# Reading a Repressor's Surface with a Nanobody

What does a binder do with a phenylalanine on a helix, when acidic and basic side chains crowd around it? That residue is the landmark of our site on Prophage P1 protein 9, a Cro/CI-family phage transcription regulator from Lactiplantibacillus.

Target sequence: MRHWLKEWRDINGLTQKKAAEFLDMPETTLASYEQGHRTPSVGRAKKMAVRMNDISKKKRVKWTYFFEDKVHNTSK

The landmark is Phe22. Near it lie greasy Ile11, Leu14 and Ile55, acidic Glu21 and Asp54, and basic Lys18, Arg51, Lys57 and Lys58, with polar Asn12 and Ser56 among them.

The binder is a nanobody, which reaches its target mainly through three loops, CDR1 to CDR3. Its residues are numbered sequentially along the chain.

Starting nanobody: QVQLVESGGGLVQPGGSLRLSCAASGFTLSDYIMSWVRQAPGEGFEWVSSISKSGFVFDGDSAKGRFTTSRDDAKNTLYLQMSNLQPEDTGVYYCATSLTIASLRGLESWGQGTQVTVSS

This is the structural model for those sequences.
Amino acid sequence: MRHWLKEWRDINGLTQKKAAEFLDMPETTLASYEQGHRTPSVGRAKKMAVRMNDISKKKRVKWTYFFEDKVHNTSK
Amino acid sequence: QVQLVESGGGLVQPGGSLRLSCAASGFTLSDYIMSWVRQAPGEGFEWVSSISKSGFVFDGDSAKGRFTTSRDDAKNTLYLQMSNLQPEDTGVYYCATSLTIASLRGLESWGQGTQVTVSS
Repeated sequence: MRHWLKEWRDINGLTQKKAAEFLDMPETTLASYEQGHRTPSVGRAKKMAVRMNDISKKKRVKWTYFFEDKVHNTSK
Repeated sequence: QVQLVESGGGLVQPGGSLRLSCAASGFTLSDYIMSWVRQAPGEGFEWVSSISKSGFVFDGDSAKGRFTTSRDDAKNTLYLQMSNLQPEDTGVYYCATSLTIASLRGLESWGQGTQVTVSS
């Protein structure tokens, strides 16, 4: 589960459907990324981060966050 | 130093149209998320719409299909084009800088508001 992605969506008052429309992808694709069942390519992750930062003022989104669930599974 | 001045409100009959303006000074509009909110007499605030830094517009339920939010970067001015106005649209309309889309919780700098009255 990528909780940071759901948090970004929730803080902006967005459903998965509306967030997917904003990110120019199918709702099921965004849901899969949010659940952690799929991981975007580096290129897609970078495009997503740019788009997400268009409506983020605090705590900028980094494209590397999509890959941190492998890095963070052993750290506190 | 951040100043927002709304204008363009007035009295209009049901079904009518108005264009509200929000002139900004002291900052560049496109560096901020901007929102329109409104307050009906004796009621709380309602989020109307937001525009992202790159110009992507998010509409609330009250705006969908009737109101169009836009921004003129050369004039540093935010607009709300309202059509098919109804009495329930009566209220004071504010523009504000926002930390978030679709929320009242992130509104920072506000204008003075402009009165919109829809009366038959």

Structures and outcomes alike are expected from a structure prediction model and may not reflect real binding. For this first baseline, the model finds no docked arrangement it trusts, so the old contacts are unknown. Each mutant is compared with the current baseline, and replaces it only if it ranks better.

## p.Lys53Leu + p.Phe58Trp + p.Ser98Asn + p.Ala102Val

Two mutations fall in CDR2 (53 and 58) and two in CDR3 (98 and 102). Leucine removes a positive charge, tryptophan enlarges an aromatic ring, asparagine adds polarity and valine adds bulk. Does the mixture help?

Prediction: the mutant ranks worse, and the baseline stays. It has no trusted pose either, so the contacts cannot explain the result.

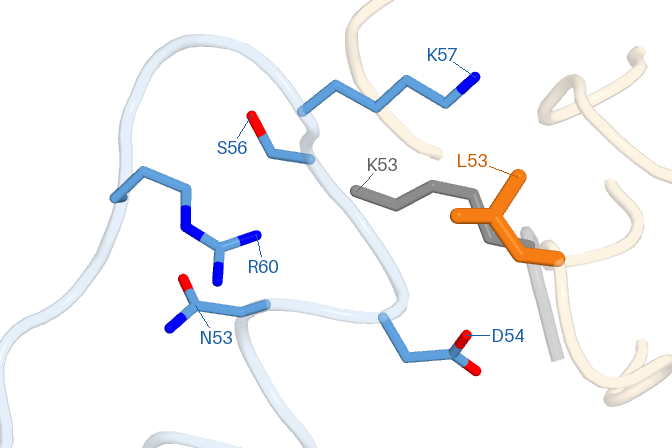
Nanobody mutation p.Lys53Leu, with the old side chain gray, the new one orange, and target residues Asn53, Asp54, Ser56, Lys57 and Arg60 blue. Dashes in these pictures mark polar contacts in a single prediction; the text follows the consensus of the predictions, so the two can differ.

## p.Ser52Thr + p.Ser54Asp + p.Phe58Tyr + p.Ile101Val

Now CDR2 gains a methyl group at 52, a negative charge at 54 and a hydroxyl at 58, while CDR3 loses a little bulk at 101. The old contacts are still unknown. What should we expect?

Prediction: this mutant is inferior by the score, and the baseline is unchanged. Again no reliable interface appears, and the four effects cannot be separated.

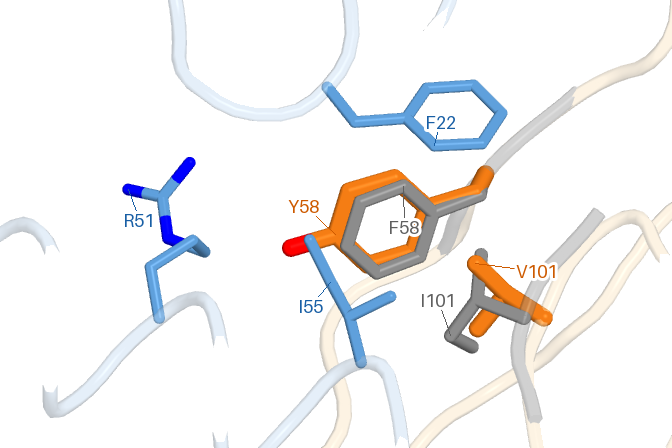
Mutations p.Ile101Val and p.Phe58Tyr near target residues Phe22, Arg51 and Ile55, with the old binder laid onto the new pose.

## p.Asp31Trp + p.Tyr32His + p.Phe58Tyr

p.Phe58Tyr returns with new partners. In CDR1, Asp31 becomes a large aromatic and Tyr32 a histidine. Can this set do what the last could not?

Prediction: the mutant is predicted to bind better and becomes the baseline. An interface now emerges: Tyr58 rests against the target's Phe22 and Ile55, His32 hydrogen-bonds to Lys57, and Trp31 only grazes Lys57. An aromatic ring plausibly suits the greasy Phe22 and Ile55, but the credit belongs to the set.

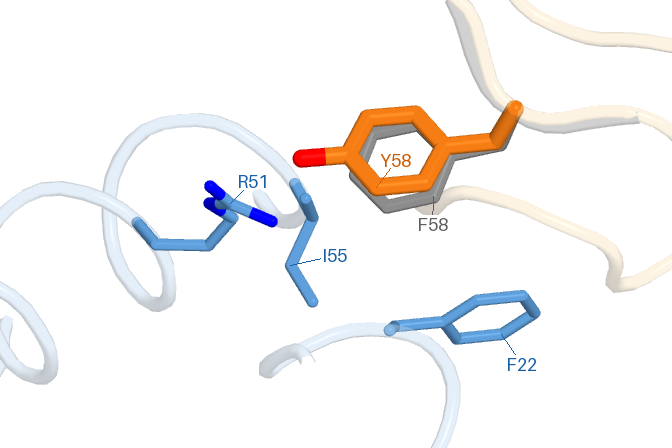
Mutation p.Phe58Tyr beside target residues Phe22, Arg51 and Ile55, with the old binder laid onto the new pose.

## p.Ser52Thr + p.Lys53Val + p.Ser98Ala + p.Thr100Asn

In the baseline, Ser52 hydrogen-bonds to and packs against the target's Asp54, and Lys53 bonds to Asp54 through its backbone. In CDR3, Ser98 lightly meets Lys57, while Thr100 packs against Ser56 and hydrogen-bonds to the backbone of Ile55. Is it wise to disturb all four?

Prediction: yes, the mutant ranks better and is the new baseline. Thr52 keeps its bond to Asp54 and also meets Ile55. Asn100 hydrogen-bonds to Asn12, both side chain and backbone, and packs against Ser56 and Lys58. There are losses: Val53 merely brushes Asp54, Ala98 has no lasting contact, and His32 gives up its bond to Lys57. Asparagine's polar side chain probably suits Asn12, though no single mutation is isolated.

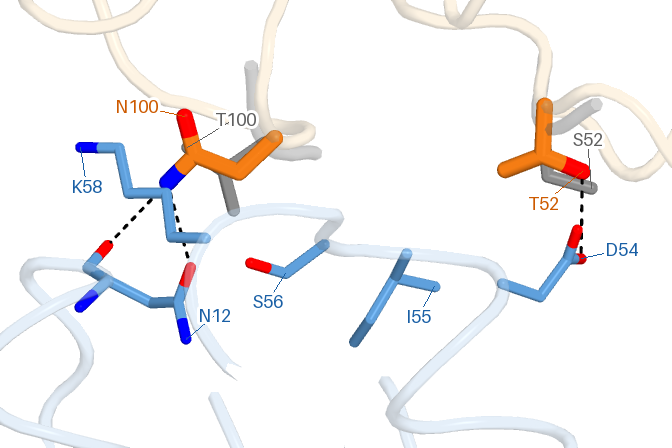
Mutations p.Thr100Asn and p.Ser52Thr near target residues Asn12, Asp54, Ile55, Ser56 and Lys58.

## p.Ser54Ala

Here is a cleaner question. CDR2's Ser54 hydrogen-bonds to the target's Asp54 twice over, through its backbone and through its side chain. What is the side chain's share worth?

Prediction: almost nothing changes; the mutant ranks about level, and the baseline is kept. Ala54 retains the backbone bond and loses the hydroxyl's. The likely reading is that the hydroxyl adds little here.

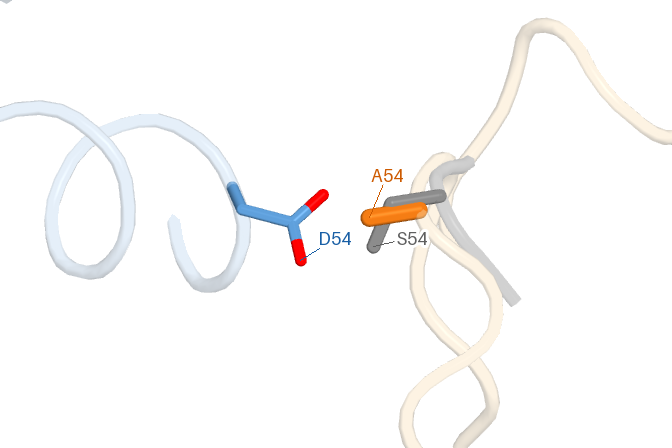
Mutation p.Ser54Ala facing the target's Asp54.

## p.Thr52Glu + p.Ser54Gly + p.Tyr58Asn + p.Leu99Ser

Thr52 and Ser54 both bond to the target's Asp54, and Tyr58 covers Phe22 and Ile55. In CDR3, Leu99 pairs backbone to backbone with Lys57 and packs against Lys58. Could smaller or more polar residues serve at these places?

Prediction: the mutant is predicted to bind far more weakly, so the baseline holds. The trusted pose disappears. Glu52 would bring a negative charge towards Asp54, a probable source of repulsion, but the other three mutations may matter as much.

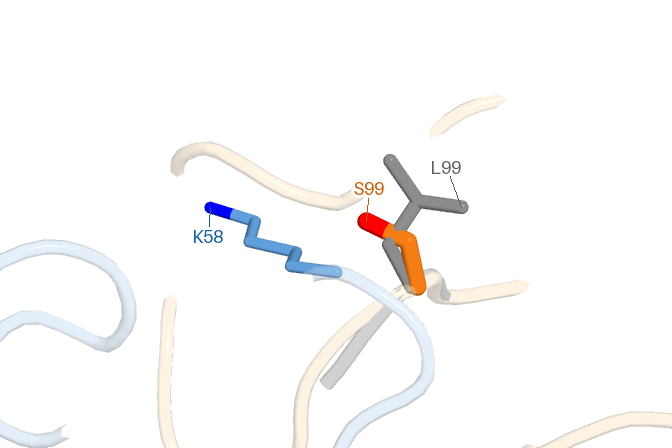
Mutation p.Leu99Ser near the target's Lys58, with the variant laid onto the earlier design's pose.

## p.Ile33Val + p.Leu99Trp + p.Ile101Leu + p.Ala102Ser

These positions are mostly greasy. CDR1's Ile33 packs against the target's Ile55 and Lys57. In CDR3, Leu99 meets Lys57 and Lys58, Ile101 packs on Phe22 and Ile55 while pairing with Ile55's backbone, and Ala102 touches Phe22. Will near relatives do the same work?

Prediction: the mutant ranks far worse, leaving the baseline in place. No interface survives with confidence. The shapes may fit less well, but this set cannot say which one is at fault.

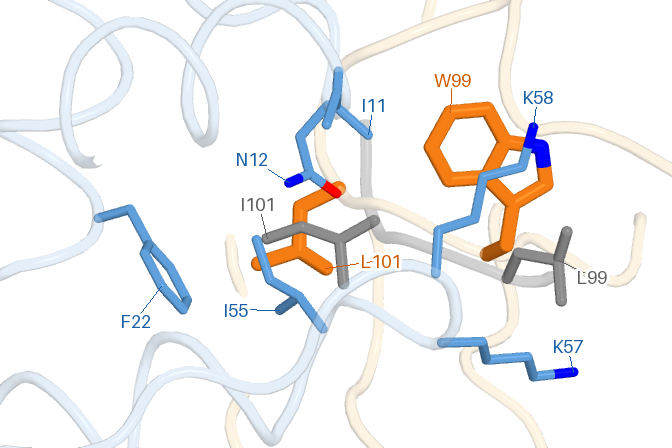
Mutations p.Leu99Trp and p.Ile101Leu near target residues Ile11, Asn12, Phe22, Ile55, Lys57 and Lys58.

## p.Ser54Gly + p.Phe56Thr + p.Tyr58His + p.Leu99Ala

Ser54 bonds to the target's Asp54, Phe56 lies on Arg51, Tyr58 covers Phe22 and Ile55, and Leu99 reaches Lys57 and Lys58. What if all four shrink?

Prediction: far inferior by the score, so the baseline remains. The model loses its docked arrangement. Less side-chain surface is a reasonable suspect, shared among the four.

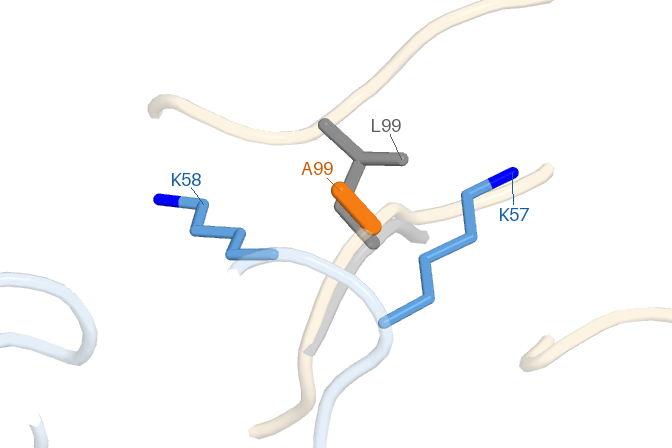
Mutation p.Leu99Ala near the target's Lys57 and Lys58.

## p.Thr52Ser + p.Tyr58Phe + p.Leu99Thr + p.Ile101Val

These changes look gentle: a methyl lost at 52, a hydroxyl lost at 58, a polar group gained at 99 and a slimmer side chain at 101. The old residues touch Asp54, Phe22, Ile55, Lys57 and Lys58 of the target. Is gentle enough?

Prediction: the mutant is predicted to bind far worse, and the baseline stands. With no trusted pose, there are no new contacts to read. Small losses may add up, but that remains a guess.

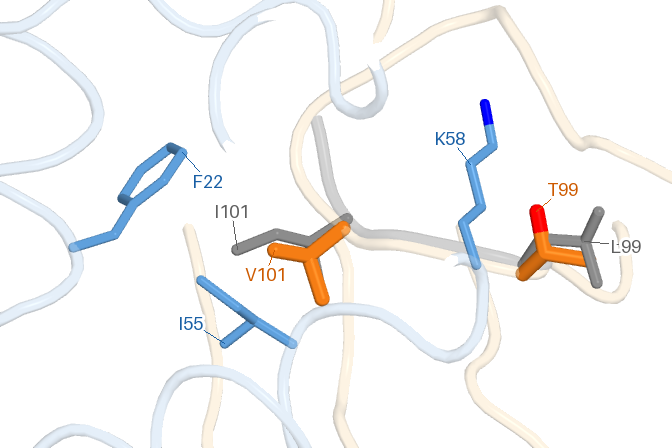
Mutations p.Ile101Val and p.Leu99Thr near target residues Phe22, Ile55 and Lys58, with the variant laid onto the earlier design's pose.

## p.Leu99Asp

Leu99 now changes alone. It pairs with the backbone of the target's Lys57 and packs against Lys58. With two lysines nearby, should an acid be welcome?

Prediction: the mutant ranks worse, and the baseline does not move. Asp99 keeps the same listed contacts, so they do not explain the drop. Perhaps the loss of a greasy side chain outweighs the attraction of opposite charges.

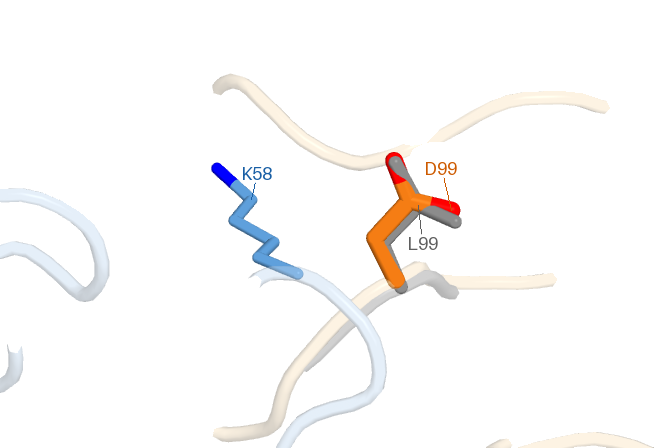
Mutation p.Leu99Asp beside the target's Lys58.

## p.Ile33Val + p.Val53Arg + p.Tyr58Phe + p.Asn100His

Ile33 packs on the target's Ile55 and Lys57, Val53 skims Asp54, Tyr58 covers Phe22 and Ile55, and Asn100 bonds to Asn12. Arg53 could offer Asp54 an opposite charge. Would that pay for the other changes?

Prediction: no, the mutant is predicted to bind far more weakly, and the baseline persists. The confident interface is gone. Asn100's polar fit to Asn12 may be part of the loss, but the mutations are not separated.

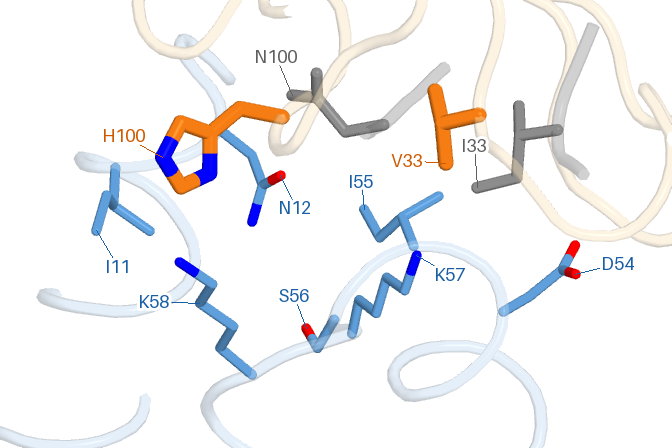
Mutations p.Asn100His and p.Ile33Val near target residues Ile11, Asn12, Asp54, Ile55, Ser56, Lys57 and Lys58.

## p.Arg105Asp

One mutation again, late in CDR3. Arg105 has no lasting contact with the target, though Lys58 is within reach of this loop. What does reversing the charge do?

Prediction: the mutant ranks far better and becomes the baseline. Asp105 forms a salt bridge with Lys58, while Asn100 loses its bond to Asn12's backbone. Opposite charges attract, which probably explains the large gain, and here a single mutation earns it.

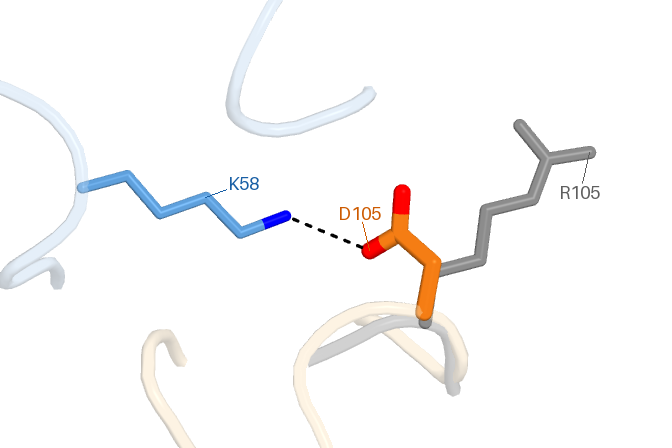
Mutation p.Arg105Asp beside the target's Lys58.

## p.Ser54Lys + p.Leu99Met + p.Ile101Phe + p.Asp105Phe

Asp105 holds its salt bridge to the target's Lys58, Ser54 bonds to Asp54, Leu99 meets Lys57 and Lys58, and Ile101 packs on Phe22 and Ile55. Can a lysine and bulkier greasy groups replace them?

Prediction: this mutant is far inferior by the score, so the baseline is retained. No pose is trusted. Phe105 cannot form a salt bridge, a likely contributor among four.

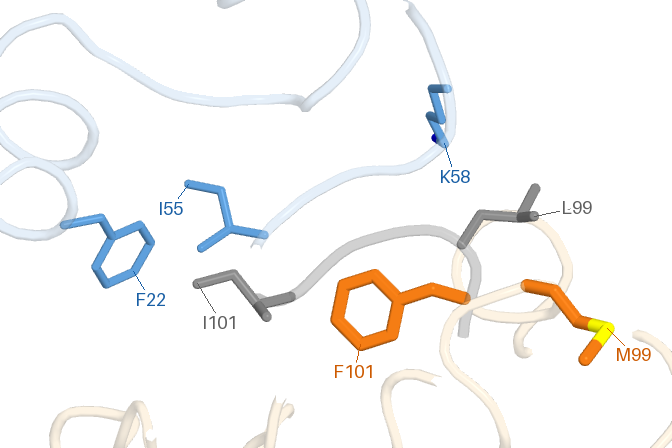
Mutations p.Ile101Phe and p.Leu99Met near target residues Phe22, Ile55 and Lys58, with the variant laid onto the earlier design's pose.

## p.Phe56Tyr + p.Tyr58Phe + p.Leu99Tyr

A hydroxyl appears at 56 and another vanishes at 58, while Leu99 becomes aromatic. Phe56 now makes only slight contact with the target's Asp54; Tyr58 and Leu99 keep their earlier roles. Does the exchange balance?

Prediction: the mutant ranks far worse, and the baseline carries on. The interface is no longer modelled with confidence, and the contacts do not reveal which change is responsible.

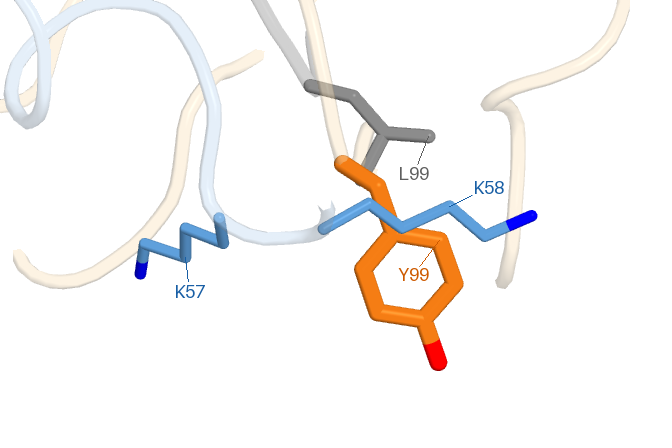
Mutation p.Leu99Tyr near the target's Lys57 and Lys58.

## p.Phe56Arg + p.Tyr58Val + p.Ile101Trp

Tyr58 and Ile101 both pack against the target's Phe22 and Ile55. Here the aromatic moves from one to the other, and Phe56, at the edge by Asp54, becomes a positive charge. Does it matter which position holds the ring?

Prediction: the mutant is predicted to bind far worse, and the baseline is untouched. The docked pose is lost. Valine lacks tyrosine's ring and tryptophan is much larger than isoleucine, so a poorer fit is plausible.

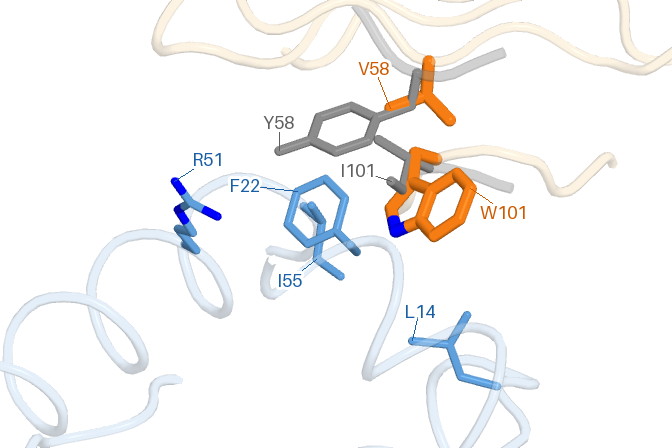
Mutations p.Ile101Trp and p.Tyr58Val near target residues Leu14, Phe22, Arg51 and Ile55.

## p.Ile33Arg + p.Phe56Tyr + p.Gly106Ala

Ile33 packs on the target's Ile55, Phe56 lightly meets Asp54, and Gly106 lies near Lys58 with little contact. Each replacement could reach further. Do more contacts mean a better design?

Prediction: not here; the mutant ranks far worse, and the baseline stays. Yet Arg33 hydrogen-bonds to the backbones of Asn53, Asp54 and Ile55, Tyr56 bonds to Arg51, and Ala106 packs on Lys58. Thr52 loses its packing on Ile55. Placing a charge against greasy Ile55 may be costly, but the contacts alone do not settle it.

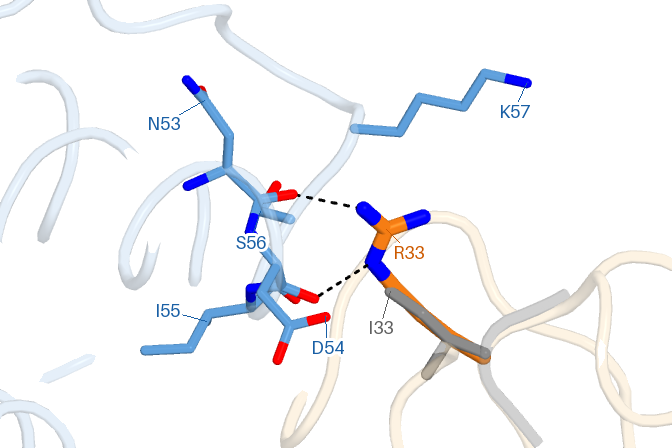
Mutation p.Ile33Arg near target residues Asn53, Asp54, Ile55, Ser56 and Lys57.

## The design that remains

The overall best is the p.Arg105Asp mutant, which also carries the mutations from the two earlier improvements. It ranks far better than the start, and its modelled interface is moderately confident.

Final nanobody: QVQLVESGGGLVQPGGSLRLSCAASGFTLSWHIMSWVRQAPGEGFEWVSSITVSGFVYDGDSAKGRFTTSRDDAKNTLYLQMSNLQPEDTGVYYCATALNIASLDGLESWGQGTQVTVSS

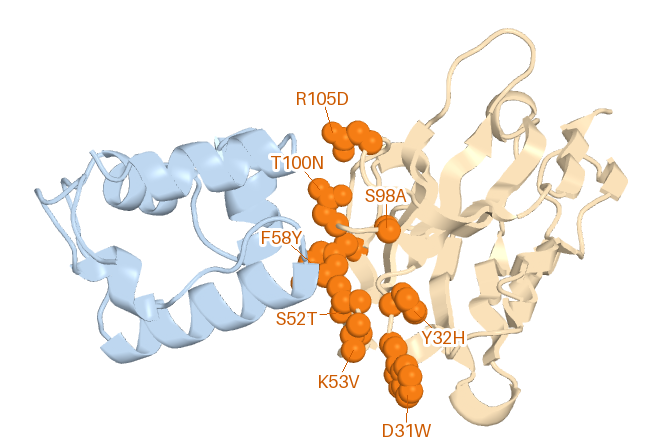
The whole final complex, with the target pale blue, the binder pale orange, and side chains that differ from the start shown as orange spheres.

## What this target wants from a binder

The predictions favor an acid at 105 to meet the target's Lys58. This is the clearest lesson, because Asp105 is tested alone. Position 99 favors leucine: aspartate alone ranks worse, and every other replacement falls within a losing group.

Around Phe22 and Ile55, the favored set is Tyr58, Ile101 and Ile33, with Ala102 and the framework's Trp47 also touching Phe22. Replacements at 33, 101 and 102 appear only in losing groups, as do all departures from Tyr58 once it is in place, so their individual costs remain uncertain.

For polar partners, the predictions favor Thr52 beside Asp54 and Asn100 beside Asn12, again judged only in groups. At 54 the backbone bond to Asp54 seems to matter more than the side chain, since alanine does about as well as serine. The framework's Lys64 pairs with Glu21, despite sitting near the like-charged Lys18.

What to avoid? The predictions advise against aspartate at 99, and more tentatively against arginine at 33, glutamate at 52 and the loss of the acid at 105. They also caution against counting contacts: a mutant can gain several and still rank far worse.